Researcher: The target is an integrase from Actinomycetes, and the chain shown may be only one domain of it. The binder is an antibody Fv, a paired heavy and light variable domain. Residues are numbered straight along each chain.
Target sequence: MTNHQPDADPDATIARTAVYEYLTARSEHWRQLAIATHDGDRQAIYHAAENRLTRWREQGTLDSWVANDVLEAAKQNAAREHSEALATPVGSAVSEAAVQRVQAIRRWCRAQGYVLSDDVTEGE
Starting heavy and light chains: VH: EVKLLESGPGLVQPSQTLSLTCTVSGFSLTDYGVSWVRQPPGKGLEWIAAIWWDGIKLYNSALKSRLSINRDTSKSQVFLKMNSLQTEDTAIYFCTRVRSGFPFEYWGPGTMVTVSS VL: DIQMTQSPPSLSASLGDKVTITCQASQDISIYLAWYQQKPGKAPRQLIRYASLLSLGTPSRFSGSGSGRDFSFSISNVASEDIASYYCLQSYLLYTFGAGTKLEIK

Modelled complex:
Amino acid sequence: MTNHQPDADPDATIARTAVYEYLTARSEHWRQLAIATHDGDRQAIYHAAENRLTRWREQGTLDSWVANDVLEAAKQNAAREHSEALATPVGSAVSEAAVQRVQAIRRWCRAQGYVLSDDVTEGE
Amino acid sequence: EVKLLESGPGLVQPSQTLSLTCTVSGFSLTDYGVSWVRQPPGKGLEWIAAIWWDGIKLYNSALKSRLSINRDTSKSQVFLKMNSLQTEDTAIYFCTRVRSGFPFEYWGPGTMVTVSS
Amino acid sequence: DIQMTQSPPSLSASLGDKVTITCQASQDISIYLAWYQQKPGKAPRQLIRYASLLSLGTPSRFSGSGSGRDFSFSISNVASEDIASYYCLQSYLLYTFGAGTKLEIK
């Protein structure tokens, strides 16, 4: 679009938030497991997760497999929010927002040039 | 609907073992973990132990020697045992759902445990 | 183990005030901090996760900020339903709650 401003892209805002949450949660998960079990192999997995989070914060870049994992995590979160929100007064609005976040992340991944492993999602 | 419900003995004597059960519904224990948190009357919250979705167990370091956490995923139940009870272990015991990114998001109503002679 | 120092232990506010509660970690915990509200006789309710992200259903007058060791939680436009105790929770290394802050309305 001729008048698009970079900071006004709502898809990018949603996607960057989802990426940061995903990478932060992965680092949290492996750190807790590595520490709780005193396991050297899990320490290596934790450090790899931290390196991906650091790369994201410093460079804003992902491998395509990480972008696919972010999208898949968003789909799983949307399904969870749908199931859990049905018991609340605001449930349908929460469910629809979650689906729209998945679509925003998918559009952003394509715009970044990430190769999505599930092309079927384009025909939704 | 996500629900957690604690059950336990209410009154126990010092030196005995506490056994608590958290029964969950609305989610699978293979997808989410459960954590135990206690609160002595009029005091703050203290984390005790957790068992994660993949079965890994985490314990409060100060209490670890007295604790055991286990689960039966087919019955949707998580069990906490605490040995060598003292009066200082008197508290409301809560179970709560846990996953990385979503710590302690849903809580049971708690069950009171009184340790008294 | 990580210690969480929460301040103040109690605080009194008028309706409509802005109040701020702080937590300080004994080491760098990045953003792995959550805030909970607990009303008398009830289980805690999560308000904020990852230092600043509002949990589902949390009113926008609640906010959180911070990273590293120093974290703040604020309530703008305090209402009577905000009478509660508030706790921070670190989730960087195991789990540690702050000692809590009791909020009263004058």
What does the site look like?

Modeller: It is a helical surface, rich in charge. Target E21, E28, E50, E81 and E84 supply acid; R31, R57 and R80 supply base; L33, I35 and A36 offer greasy footing. The heavy chain covers the stretch around target H29 and L33 and reaches R80 and E84 with CDR-H3. The light chain sits over target Y20, T24, E28, R31 and Q32. Both the structures and the outcomes here are computed, not measured, and real binding may differ.

Researcher: Start in CDR-H2, with heavy D54->N. What does that candidate do to binding?

Modeller: Strongly reduced binding is predicted, so the working design stays as it is. Heavy D54 only grazes target H29 and L33, and with N54 the model finds no dependable placement. The mutation removes a negative charge at nearly constant size, but such slight contact doesn't explain so large a loss.

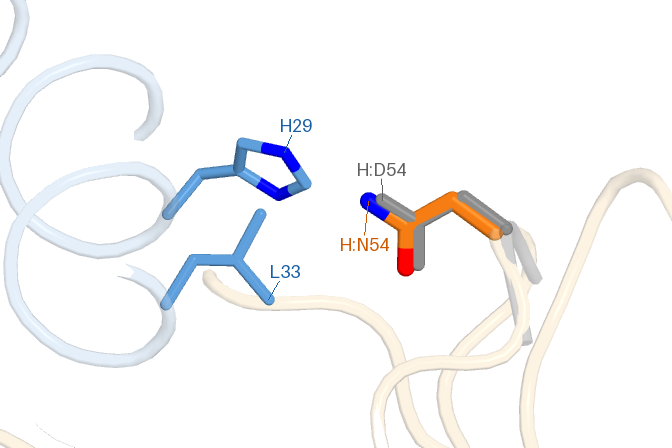
Heavy D54->N laid onto the earlier design's pose, with the old side chain gray, the new one orange, and target H29 and L33 blue. These views use one predicted model apiece and draw its polar contacts as dashes; the text goes by what most predictions agree on, which may be fewer bonds.

Researcher: Next, CDR-H3: heavy F104->K. F104 has no steady contact with the target. Does lysine give better affinity?

Modeller: Yes, better affinity is predicted, and K104 joins the working design. The lysine comes lightly against target E84, where a positive charge plausibly suits the acid better than a phenyl ring. Nearby, the heavy G101 backbone gains an H-bond to target N77, and heavy F102 now packs on target N77 and E81. In exchange, heavy S100 gives up its contacts with target A25, E28 and H29.

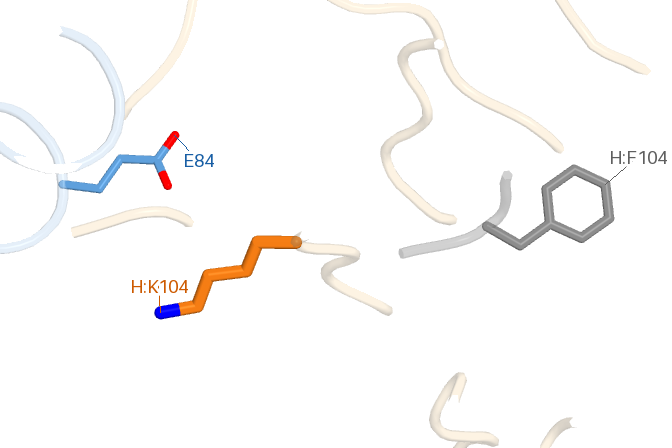
Heavy F104->K beside target E84, with the old binder laid onto the new pose.

Researcher: Heavy R99, also in CDR-H3, lies against target R80, like charge facing like. What's the effect of R99->G?

Modeller: Negative, and by a large predicted margin; the working design keeps R99. Glycine removes the side chain that packs on target R80, and the model no longer settles on a trustworthy pose. Relieving the repulsion evidently doesn't compensate, perhaps because the long side chain is needed to fill that space.

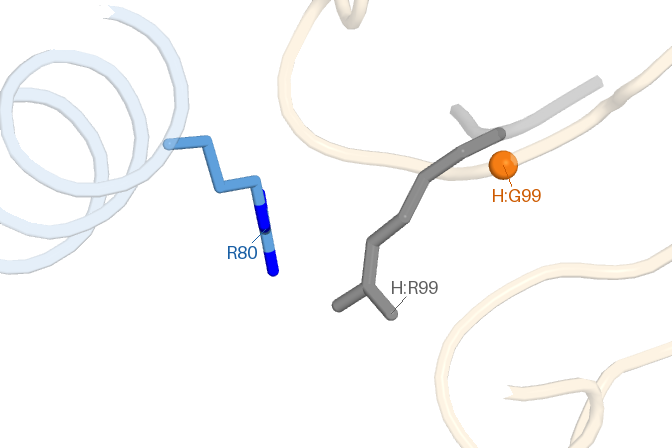
Heavy R99->G, drawn with target R80.

Researcher: Now the light chain. In CDR-L1, I31 packs on target T24. What does I31->V do to the interaction?

Modeller: It tightens the interaction, by prediction, and V31 is carried forward. Valine is slightly smaller and equally greasy, and it packs on target Y20 instead of T24. Heavy Y32 loses its H-bond to target R80, so the listed contacts don't really account for the gain.

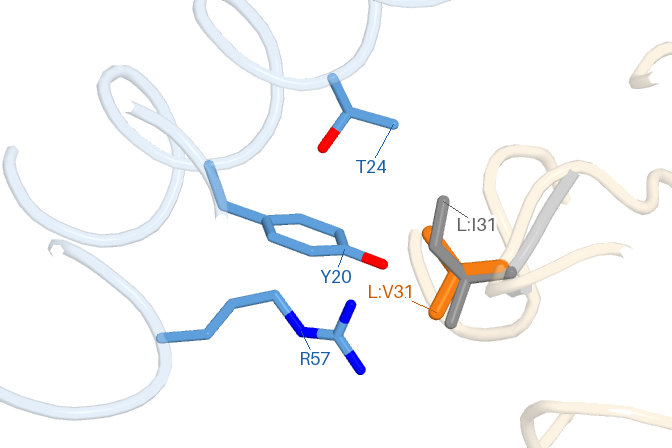
Light I31->V, drawn with target Y20, T24 and R57.

Researcher: One residue along is light Y32, which packs on target T24 and E28 and H-bonds to target S27 and E50. What about Y32->R?

Modeller: Strongly reduced binding is predicted, and Y32 stays. The arginine does find partners: a salt bridge with target E50, and H-bonds to S27 and the backbone of T24. But it also brings a positive charge close to target R31, a likely cost, and it no longer packs on target E28. Light Y50 shifts its packing from target E28 to E21.

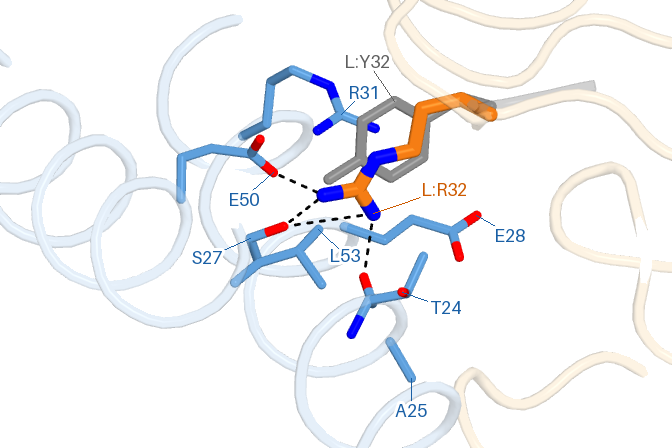
Light Y32->R among target T24, A25, S27, E28, R31, E50 and L53.

Researcher: And a polar side chain without the charge, light Y32->Q? Is its affinity better?

Modeller: No, about equal affinity is predicted, so the working design is unchanged. Q32 loses the H-bonds to target S27 and E50, but it H-bonds to the backbone of target T24 and packs on E28 and R31. A neutral polar side chain can probably sit beside target R31 without the repulsion an arginine meets.

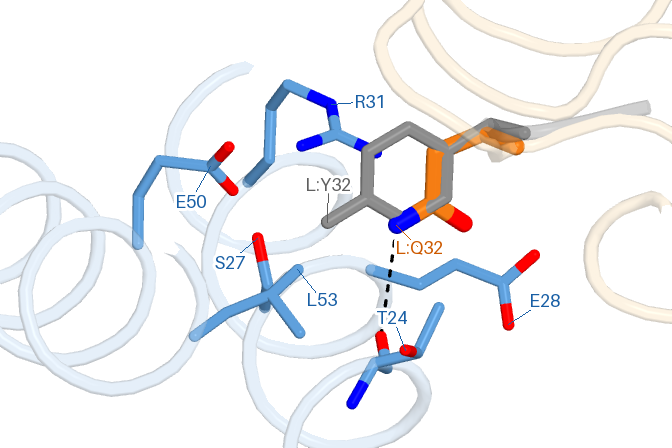
Light Y32->Q, drawn with target T24, S27, E28, R31, E50 and L53.

Researcher: Light L53, in CDR-L2, packs on target Y20 and E21. What's the effect of L53->F?

Modeller: Negative, by prediction, so L53 stays. The phenyl ring keeps both contacts and adds target T17, yet its surroundings rearrange. Light V31 comes off target Y20, light Y32 loses its H-bond to S27, and the light Y50 backbone loses its H-bond to Y20. Heavy Y32 and R99 gain contact with target R80, and light Y32 with the T24 backbone. The bulkier ring may simply fit less well among its neighbours.

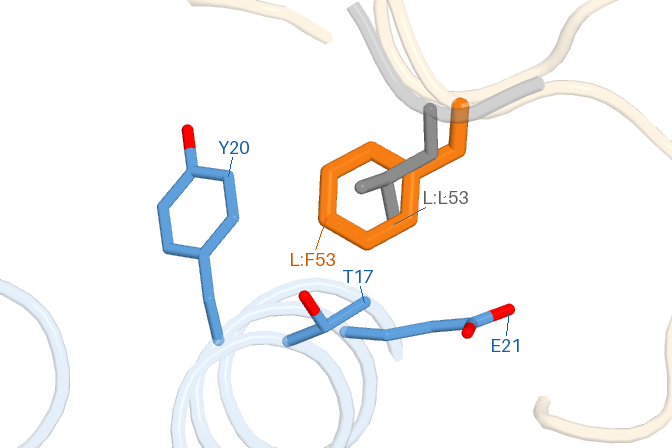
Light L53->F against target T17, Y20 and E21.

Researcher: Back in CDR-H3, heavy R97 forms a salt bridge with target E84. What does R97->K, which keeps the charge, do to the interaction?

Modeller: It loosens it greatly, according to the prediction, and R97 is retained. K97 makes no steady contact with the target, so the salt bridge is gone. Heavy V2 also leaves target E84, the heavy G101 backbone loses N77, and heavy F102 comes off R80; light Y95 packing on target Q32 is the only gain. Positive charge alone seems insufficient here, and arginine's larger head group probably matters.

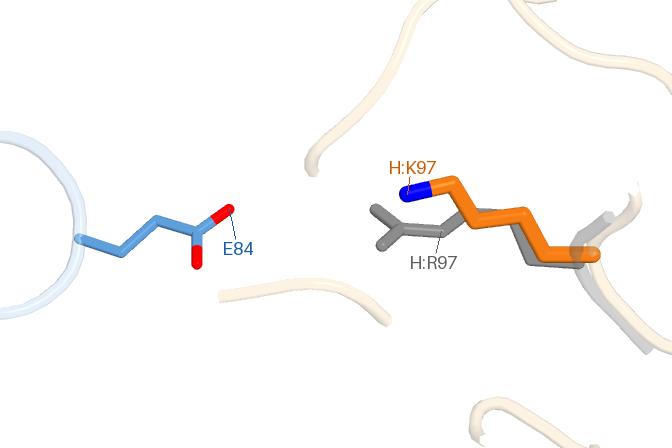
Heavy R97->K, drawn with target E84.

Researcher: Return to light Y32 in CDR-L1, this time Y32->G. What happens to binding?

Modeller: Reduced binding is predicted, and the working design keeps Y32. Glycine has no side chain to replace the packing on target T24 and E28 or the H-bonds to S27 and E50. Light Y50 picks up target E21 and light Y92 an H-bond to Y46, which apparently isn't enough.

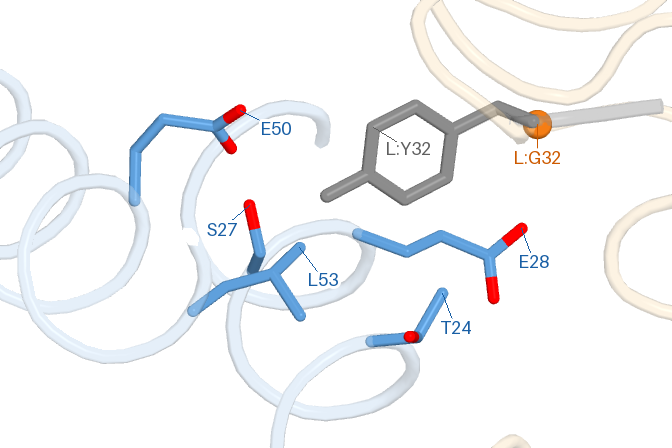
Light Y32->G, drawn with target T24, S27, E28, E50 and L53.

Researcher: In CDR-L3, light S91 H-bonds to target E28 through its side chain and to Q32 through its backbone. Does S91->R give better affinity?

Modeller: No, much poorer affinity is predicted, so S91 stays. The model can't place this candidate reliably. Arginine's charge is opposite to that of target E28, but its bulk is probably too much for a position where a small serine already makes two H-bonds.

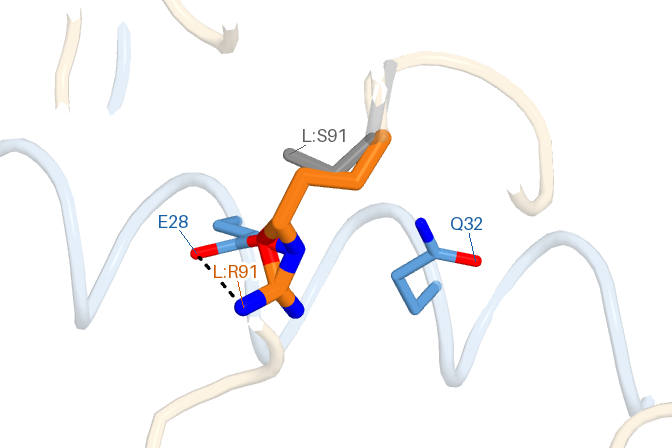
Light S91->R, drawn with target E28 and Q32.

Researcher: Now a pair: heavy F102->K in CDR-H3 with light L53->I in CDR-L2. The effect?

Modeller: Negative, with a large predicted loss; neither mutation is kept. Light I53 still packs on target Y20 and E21. Heavy K102 H-bonds to and packs on target N77, but gives up F102's packing on R80 and E81 and puts like charge near R80. The heavy G101 backbone also loses N77, while heavy S100 gains A25 and E28. The lysine's repulsion is a plausible cause, though the pair doesn't isolate it.

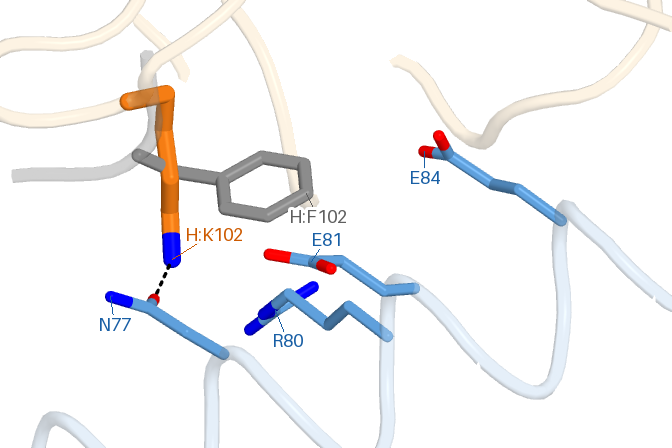
Heavy F102->K, drawn with target N77, R80, E81 and E84.

Researcher: Another pair: heavy R99->D in CDR-H3 and light Y92->L in CDR-L3. What do they do to the interaction?

Modeller: Together they loosen it greatly, by prediction, and the working design stands. Heavy D99 has the charge to attract target R80, yet holds no steady contact. Light L92 keeps the backbone H-bond to target R31 and packs there, but cannot make tyrosine's side-chain H-bond. Heavy R97 also loses its salt bridge with target E84, a likely contributor. The blame can't be divided between the two.

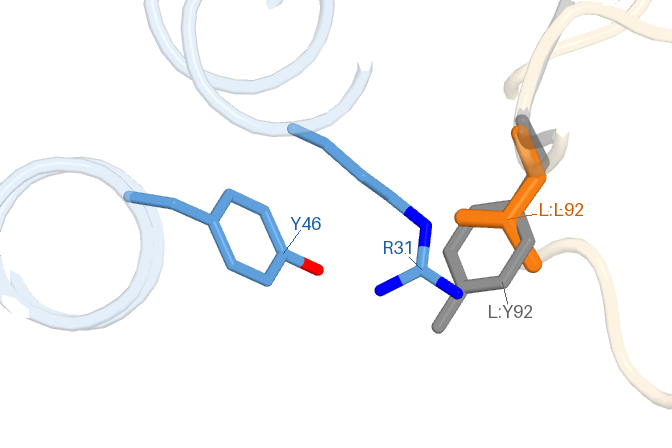
Light Y92->L, drawn with target R31 and Y46.

Researcher: Two mutations in CDR-H2: heavy W52->D, where the tryptophan packs on target H29, Q32 and L33, and heavy D54->E. What happens to binding?

Modeller: Enhanced binding is predicted, and both enter the working design. That is surprising locally: D52 only skims target H29 and L33, and E54 touches nothing steadily. Elsewhere, heavy K104 now forms a salt bridge with target E84 and light Y95 packs on Q32, while light V31 leaves Y20. The new salt bridge may help, but neither mutation can be credited alone.

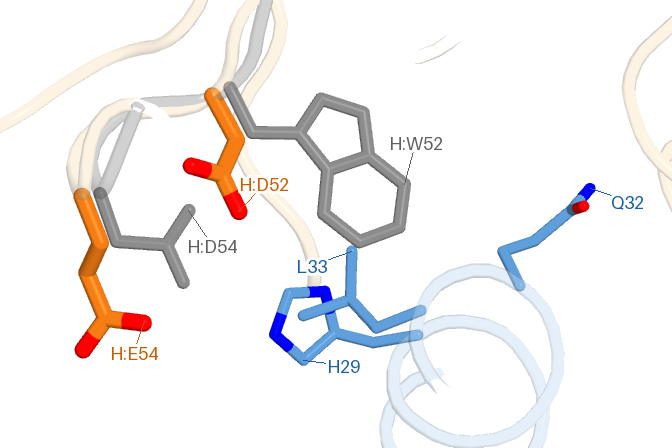
Heavy W52->D and D54->E, drawn with target H29, Q32 and L33.

Researcher: A light-chain pair next: S55->A in CDR-L2, away from the target, and L94->G in CDR-L3. Better affinity?

Modeller: No, far poorer affinity is predicted, so both are dropped. G94 keeps the backbone H-bond to target Q32, and position 55 has no steady contact before or after. Heavy S100 loses its H-bond to the target A25 backbone, and light S30 its H-bond to R57. Those losses hardly explain the size of the drop, and the two mutations aren't separated.

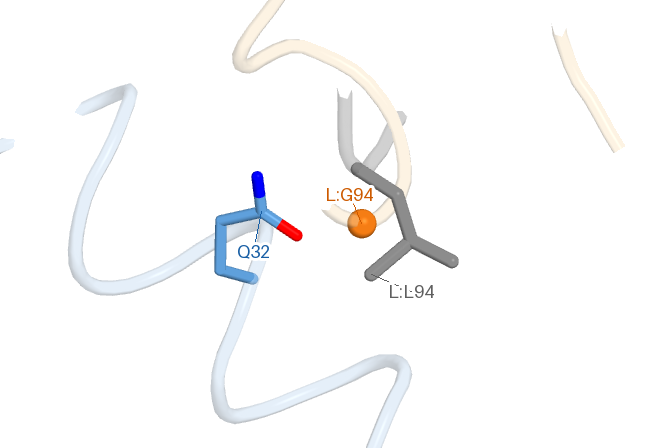
Light L94->G, drawn with target Q32.

Researcher: And heavy R97->N in CDR-H3, with the charge removed?

Modeller: The predicted effect is strongly negative, so R97 remains. Asparagine is shorter and neutral, and the salt bridge with target E84 disappears. Heavy V2 leaves E84 and the heavy G101 backbone loses N77. Heavy E54 gains a salt bridge with target R42, and D52 and I56 gain packing, but the lost charge pairing probably weighs more.

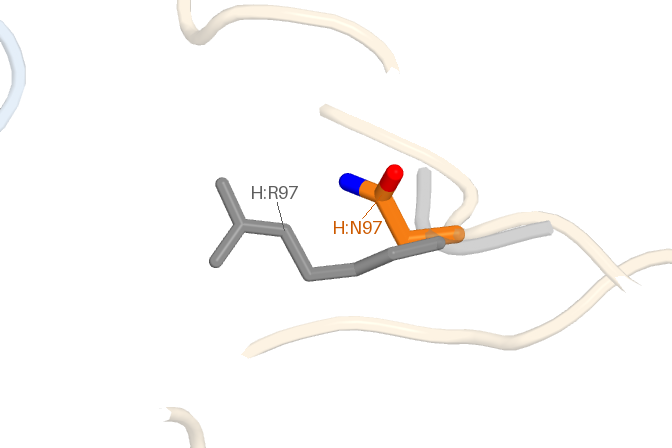
Heavy R97->N, with the old binder laid onto the new pose and no target residue close enough to draw.

Researcher: Which design is best overall, then?

Modeller: The one carrying heavy W52->D, D54->E and F104->K with light I31->V. It is predicted to bind far better than the starting design.
Best heavy and light chains: VH: EVKLLESGPGLVQPSQTLSLTCTVSGFSLTDYGVSWVRQPPGKGLEWIAAIDWEGIKLYNSALKSRLSINRDTSKSQVFLKMNSLQTEDTAIYFCTRVRSGFPKEYWGPGTMVTVSS VL: DIQMTQSPPSLSASLGDKVTITCQASQDISVYLAWYQQKPGKAPRQLIRYASLLSLGTPSRFSGSGSGRDFSFSISNVASEDIASYYCLQSYLLYTFGAGTKLEIK

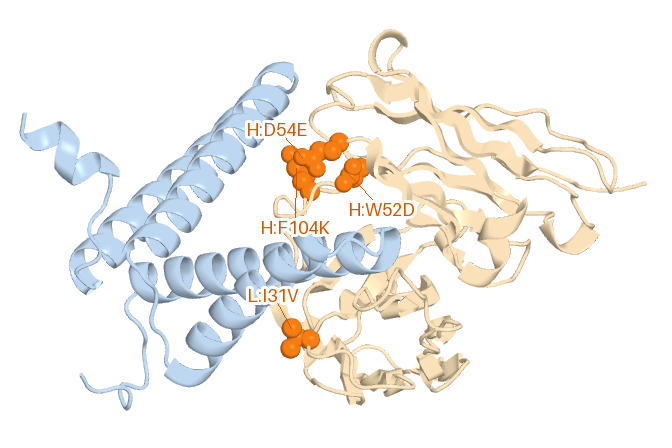
The whole complex, target pale blue and binder pale orange, with side chains that differ from the start as orange spheres.

Researcher: So what does this target want from a binder?

Modeller: The predictions favor a positively charged CDR-H3 facing target E84. Arginine at heavy 97 looks essential, since neither lysine nor asparagine replaces it, and lysine at 104 adds to it. Keep heavy R99 against target R80: glycine fares badly, and so does aspartate, though only in a pair. Keep an aromatic at heavy 102, more tentatively, because lysine there was tried only alongside another mutation.

On the light chain, position 32 wants a neutral side chain that can pack or H-bond: tyrosine and glutamine do about equally well, glycine is worse, and arginine near target R31 is worse still. Leucine suits position 53 better than phenylalanine, small serine suits 91, and valine is preferred at 31.

In CDR-H2, the tryptophan at 52 can be given up when 54 becomes glutamate, but asparagine at 54 should be avoided. Be wary, too, of any change that costs the heavy G101 backbone its H-bond to target N77: each candidate that loses it is predicted to be far worse, although other contacts change at the same time.